Designing a minibinder against a DUF2383 domain-containing protein

How can a small protein grip a surface that offers mostly nonpolar side chains, with a few polar and charged ones among them? That is the problem posed by this site on a DUF2383 domain-containing protein from Robinsoniella, approached here with a 68-residue, two-helix binder. All structures and binding effects below are computed, not measured.

Target sequence: MITNAEQEILYGICKESKTALLDIHTILSKVYDDELALDLNLQAARYSRLEEKAADSLREKGISDTALKLGDRTKRWASLQAGTVFNVSTSHIADMMIQKKEERLTEVKKTVDHNPVVHNMVYELAEEFLGFEEDTIRILKSYL

Starting binder sequence: SIEAILADHFKKRDAYGRDFIRKAKEESAGKSKEESQRIAKRHAKKLMKKLEALVAEYEKKLEEERRN

The target presents L70, G71, R73, T74, K75, W77, A78, Q81 and A82 on a helical stretch, followed by V85 and F86 in a loop. Below, residues numbered 66 and above are the target's, and all lower numbers are the binder's. Each mutant is made from, and compared with, the best design so far.

1. Q: What follows from Y to F at position 58 and E to G at position 59? In helix 2, Y58 grazes target L70 and E59 rests against it. A: The pair is expected to hurt. F58 still grazes L70, but G59 makes no lasting contact. Glycine probably costs both packing and helix stability.

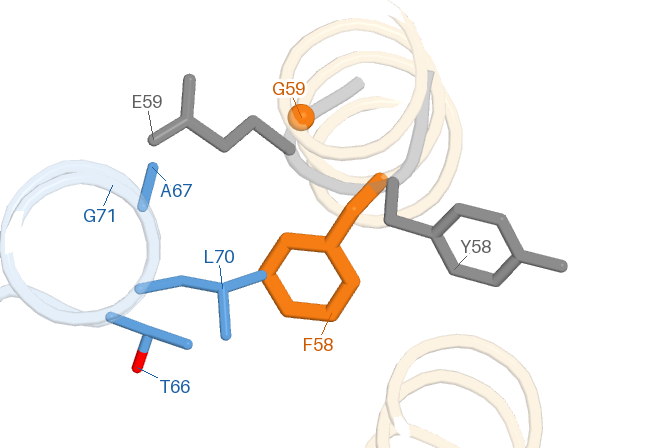
Y to F at 58 and E to G at 59 near target L70 and G71, with old side chains gray, new ones orange and target residues blue. Each close-up shows one of several predicted models, with close polar atoms joined by dashes; the discussion ignores those that don't recur across predictions.

2. Q: How do H to L at position 9 and R to I at position 13 fare? In helix 1, H9 touches L70 and hydrogen-bonds to T74, while R13 lies against W77. A: They are predicted to be very damaging. The model cannot place this mutant reliably, so its contacts and the cause are uncertain.

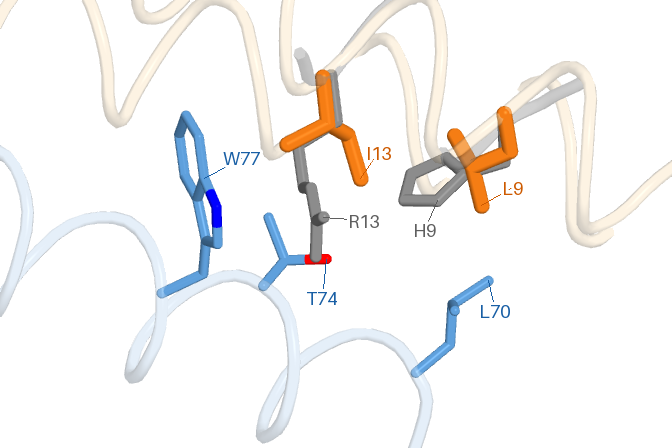
H to L at 9 and R to I at 13, with target L70, T74 and W77.

3. Q: What about F to W at position 20 and L to V at position 62? F20, in helix 1, covers A82 and V85; L62, in helix 2, brushes L70. A: The modelled interface deteriorates sharply. W20 keeps those partners and adds Q81, while V62 loses touch. The larger ring may fit awkwardly despite its reach.

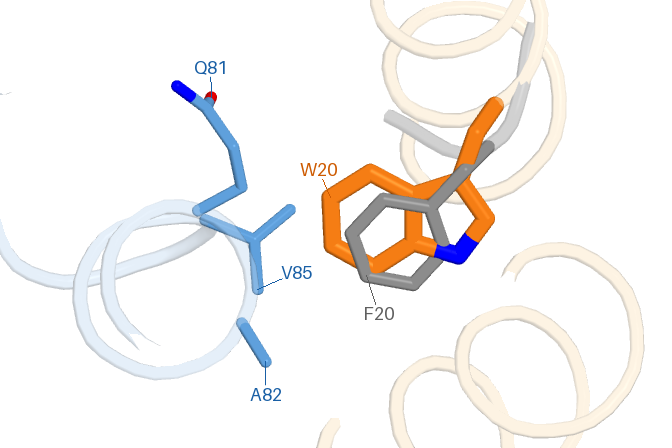
F to W at 20, with target Q81, A82 and V85.

4. Q: What comes of A to L at position 24 and K to M at position 25? In helix 1, A24 skims V85 and F86, and K25 leans on F86. A: Binding is much less likely, by the model. Both new side chains meet V85 and F86, but binder S28 loses F86. The added bulk may displace the target loop.

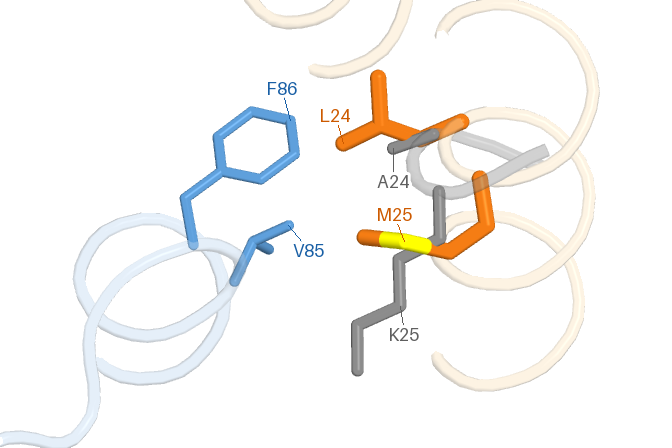
A to L at 24 and K to M at 25, with target V85 and F86.

5. Q: What is the effect of S to V at position 36 and V to L at position 55? In helix 2, S36 touches F86 and V55 sits over G71 and T74. A: The swaps are predicted to be damaging. Their contacts persist, L55 adds L70, and binder A24 settles against F86. These gains leave the setback unexplained.

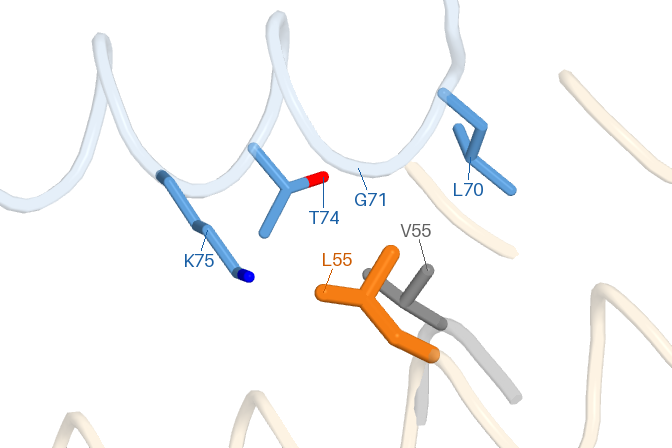
V to L at 55, with target L70, G71, T74 and K75.

6. Q: How does the binder take F to I at position 20 and L to I at position 62? F20 rests on A82 and V85, and L62 just reaches L70. A: The modelled interface deteriorates. I62 still grazes L70, but I20 has no steady partner and binder S36 loses F86. Isoleucine seems too short to replace the ring.

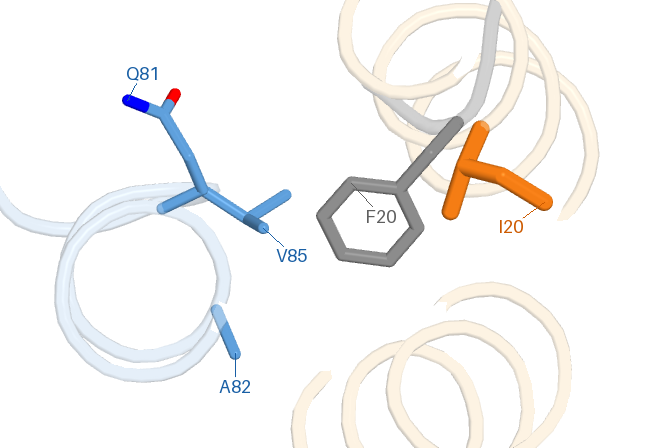
F to I at 20, with target Q81, A82 and V85.

7. Q: What happens with R to V at position 13 and F to Y at position 20? R13 contacts W77, and F20 contacts A82 and V85. A: This mutant is less likely to bind, by the model. Those contacts survive, and binder K25 gains V85. A hydroxyl may be unwelcome on this nonpolar patch, or valine may cover W77 less well.

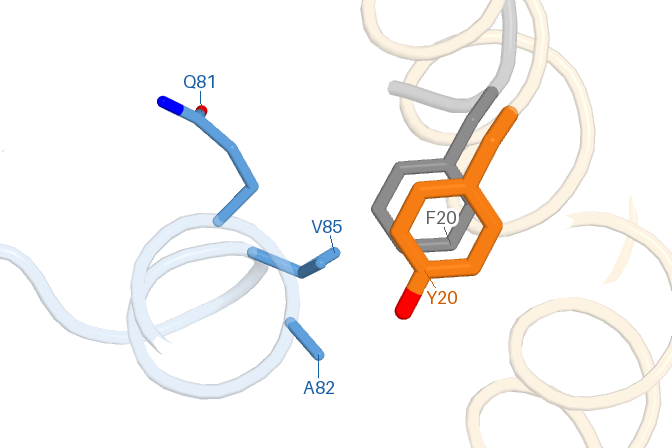
F to Y at 20, with target Q81, A82 and V85.

8. Q: What about L to E at position 6 and L to F at position 47? L6, in helix 1, brushes L70; L47, in helix 2, has no steady target partner. A: The pair is expected to help, and this mutant becomes the best design so far. E6 grazes R73, and F47 lies against W77 and A78. Binder M48 gains A78 and L62 firms up on L70. The ring may fill a gap, or the acid may favor the nearby arginine.

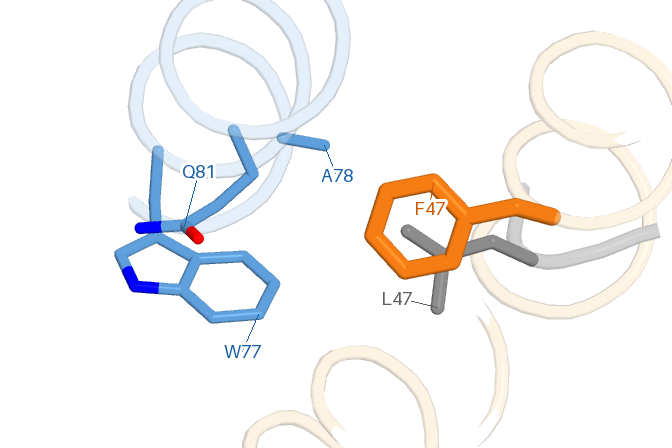
L to F at 47, with target W77, A78 and Q81.

9. Q: How do A to V at position 24 and V to I at position 55 fare? A24 skims V85 and F86, and V55 covers G71 and T74. A: They are predicted to be tolerated, without a gain worth keeping. V24 presses on the loop, I55 adds K75, and binder E59 hydrogen-bonds to the G71 backbone. Binder K25 loses F86, perhaps offsetting these additions.

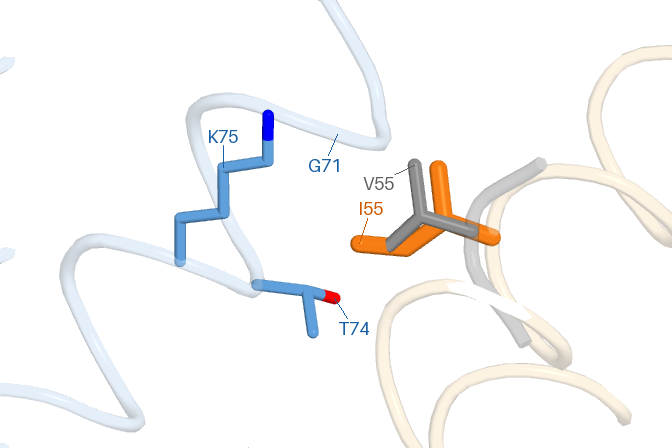
V to I at 55, with target G71, T74 and K75.

10. Q: What follows from I to V at position 21 and M to D at position 48? I21, in helix 1, grazes Q81 and V85; M48, in helix 2, touches A78. A: The modelled interface holds about level, and neither swap is kept. V21 only brushes V85, and D48 only brushes A78. Both positions seem peripheral.

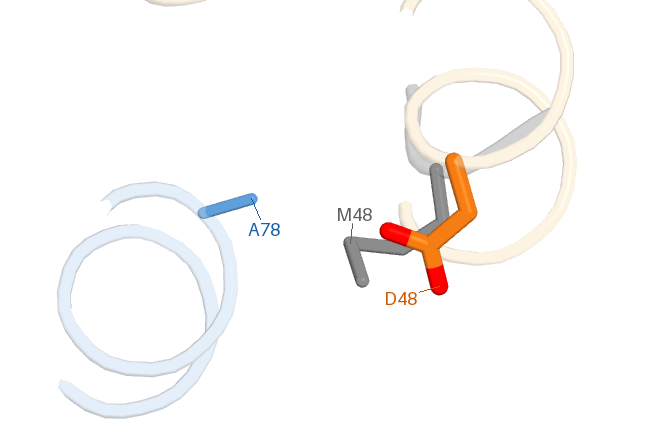
M to D at 48, with target A78.

11. Q: What comes of F to I at position 20 and A to M at position 44? F20 covers A82 and V85, while A44, in helix 2, skims A82. A: The combination is expected to hurt badly. M44 reaches A82, but I20 again loses hold. Methionine from the other helix apparently cannot substitute for the ring, and may add crowding.

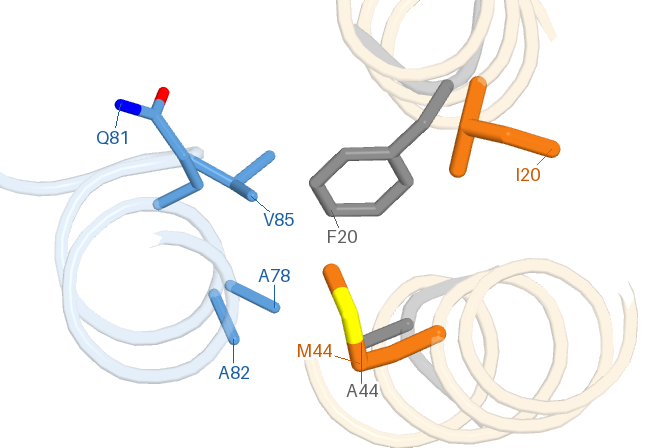
F to I at 20 and A to M at 44, with target A78, Q81, A82 and V85.

12. Q: What is the effect of H to F at position 9 and A to L at position 40? H9 touches L70 and hydrogen-bonds to T74; A40, in helix 2, touches F86. A: The modelled interface improves, making this the best design so far. F9 lies on L70 and T74 without the hydrogen bond, and L40 spans V85 and F86. Binder K25 gains V85, M48 gains K75 and V55 gains L70, while F10 draws back from L70 and R73, and R13 from T74. Fuller nonpolar coverage probably helps, though neither swap can be credited alone.

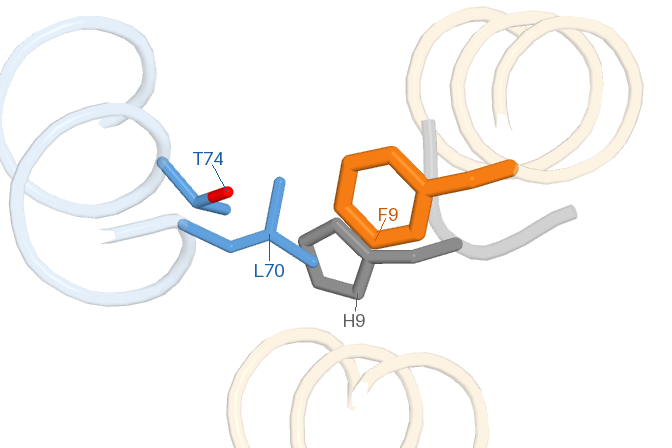
H to F at 9, with target L70 and T74.

13. Q: What happens with A to T at position 24 and L to N at position 51? A24 grazes V85 and F86; L51, in helix 2, rests on T74 and W77. A: Predicted binding barely changes, and the swaps are dropped. T24 meets the loop, while N51 keeps only T74. Binder R13 gains T74 and F47 gains Q81, but M48 loses K75. Gains and losses may cancel.

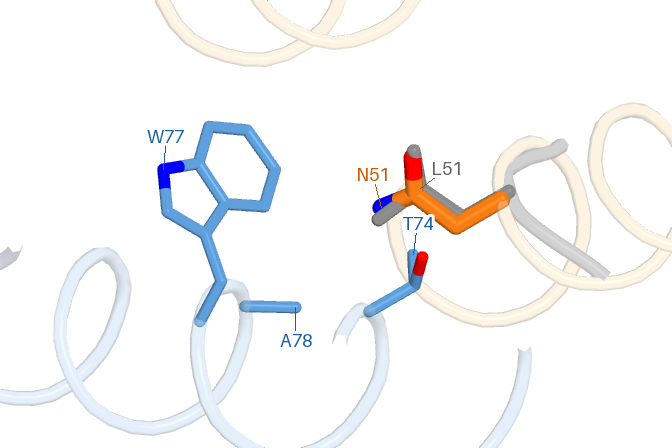
L to N at 51, with target T74, W77 and A78.

14. Q: What about F to Y at position 20 and A to G at position 24? F20 sits on A82 and V85, and A24 skims V85 and F86. A: Binding becomes less likely, by the model. Y20 keeps its partners and G24 only grazes F86, while binder F9 loses T74 and M48 loses K75. The hydroxyl is again suspect, but glycine may also loosen the helix.

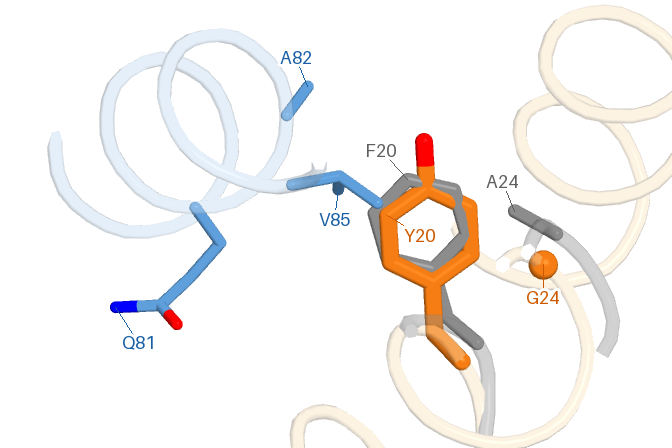
F to Y at 20 and A to G at 24, with target Q81, A82 and V85.

15. Q: How do F to R at position 20 and K to R at position 25 fare? F20 covers A82 and V85, and K25 now leans on V85. A: The modelled interface deteriorates severely. R20 finds no stable partner, although R25 retains V85 and hydrogen-bonds to its backbone. Binder F10 regains L70 and R73, and R13 regains T74. Exchanging a nonpolar ring for a charge is the likeliest cause.

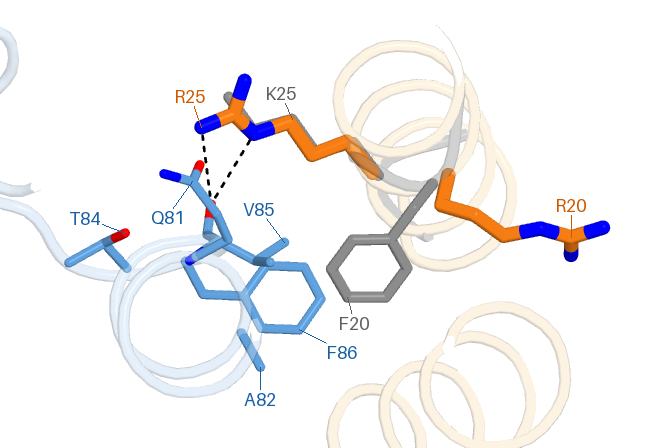
F to R at 20 and K to R at 25, with target Q81, A82, T84, V85 and F86.

16. Q: What follows from F to Y at position 10 and S to P at position 36? F10, in helix 1, brushes R73, and S36 touches F86. A: Both are predicted to be tolerated, but the best design so far stands. Y10 hydrogen-bonds to R73, and P36 keeps F86. A bond at the edge, competing with water, may be worth little.

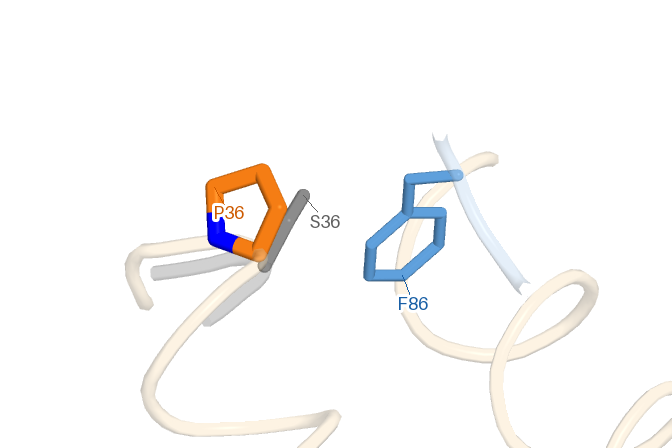
S to P at 36, with target F86.

17. Q: What comes of S to A at position 28 and F to L at position 47? S28, in helix 1, contacts F86, and F47 contacts W77 and A78. A: The expected effect is about neutral, and neither swap is retained. A28 keeps F86, while L47 merely grazes A78. The ring thus seems dispensable here, which cautions against crediting it alone for mutant 8.

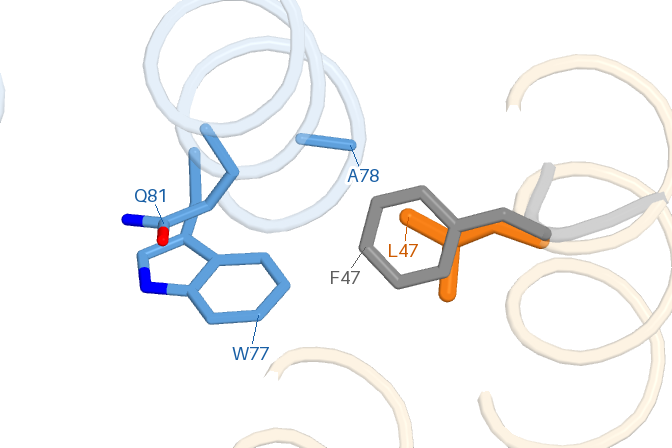
F to L at 47, with target W77, A78 and Q81.

18. Q: How does the binder take L to M at position 40 and L to D at position 51? L40 spans V85 and F86, and L51 spans T74 and W77. A: The pair is predicted to be highly damaging. M40 adds A82, and D51 loses W77. Binder F20 loses A82 and V85 and F9 loses T74, although F10 and R13 recover their earlier contacts. Methionine may displace F20, and burying a charge at 51 may cost more than neutral asparagine does.

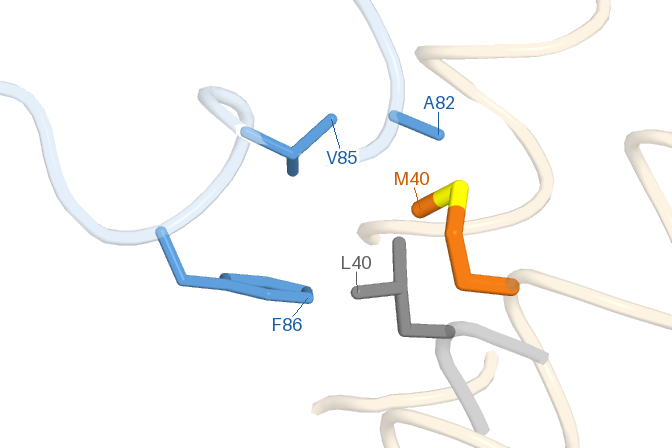
L to M at 40, with target A82, V85 and F86.

19. Q: What happens with K to R at position 25 and L to H at position 51? K25 rests on V85, and L51 on T74 and W77. A: The swaps are expected to hurt. R25 hydrogen-bonds to the V85 backbone; H51 keeps its partners, adds A78 and hydrogen-bonds to T74. Binder E6 forms a salt bridge with R73 and F10 regains L70 and R73, but V55 loses L70 and G71, and M48 loses K75. The new polar bonds may not repay the disturbed packing.

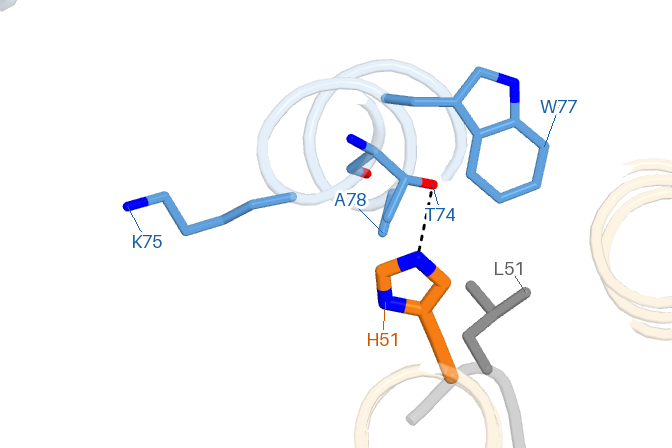
L to H at 51, with target T74, K75, W77 and A78.

The overall best is mutant 12, which carries L to E at position 6, H to F at position 9, A to L at position 40 and L to F at position 47. Its interface is modelled with confidence, and it is predicted to bind far better than the starting design.

Final binder sequence: SIEAIEADFFKKRDAYGRDFIRKAKEESAGKSKEESQRILKRHAKKFMKKLEALVAEYEKKLEEERRN

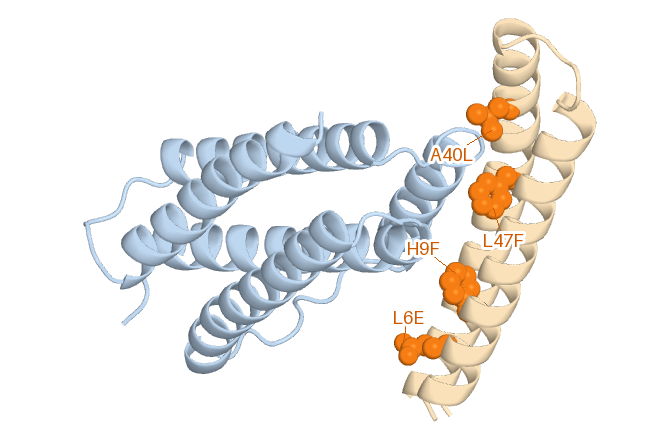
The final complex, with the target pale blue, the binder pale orange and side chains that differ from the start as orange spheres.

What does this target want? The predictions favor well-fitted nonpolar coverage along its helix and loop, though paired swaps make each position's role an inference. The clearest preference is binder F20 over target A82 and V85: every mutant that replaces it fares worse. They also favor F9 on L70 and T74, and L40 on V85 and F86, which arrive together. The long R13 side chain lies on W77, and a branched V or I at 55 suits G71 and T74. Position 51 is best left as leucine, although asparagine is tolerated. Positions 24, 28 and 36 accommodate small side chains beside the loop, while 47 and 48 allow some latitude.

The predictions argue against glycine in the helices, charge at 20 or 51, and added bulk at 24 and 25 together. Extra contacts or hydrogen bonds are not enough on their own, especially when they disturb the packing already in place.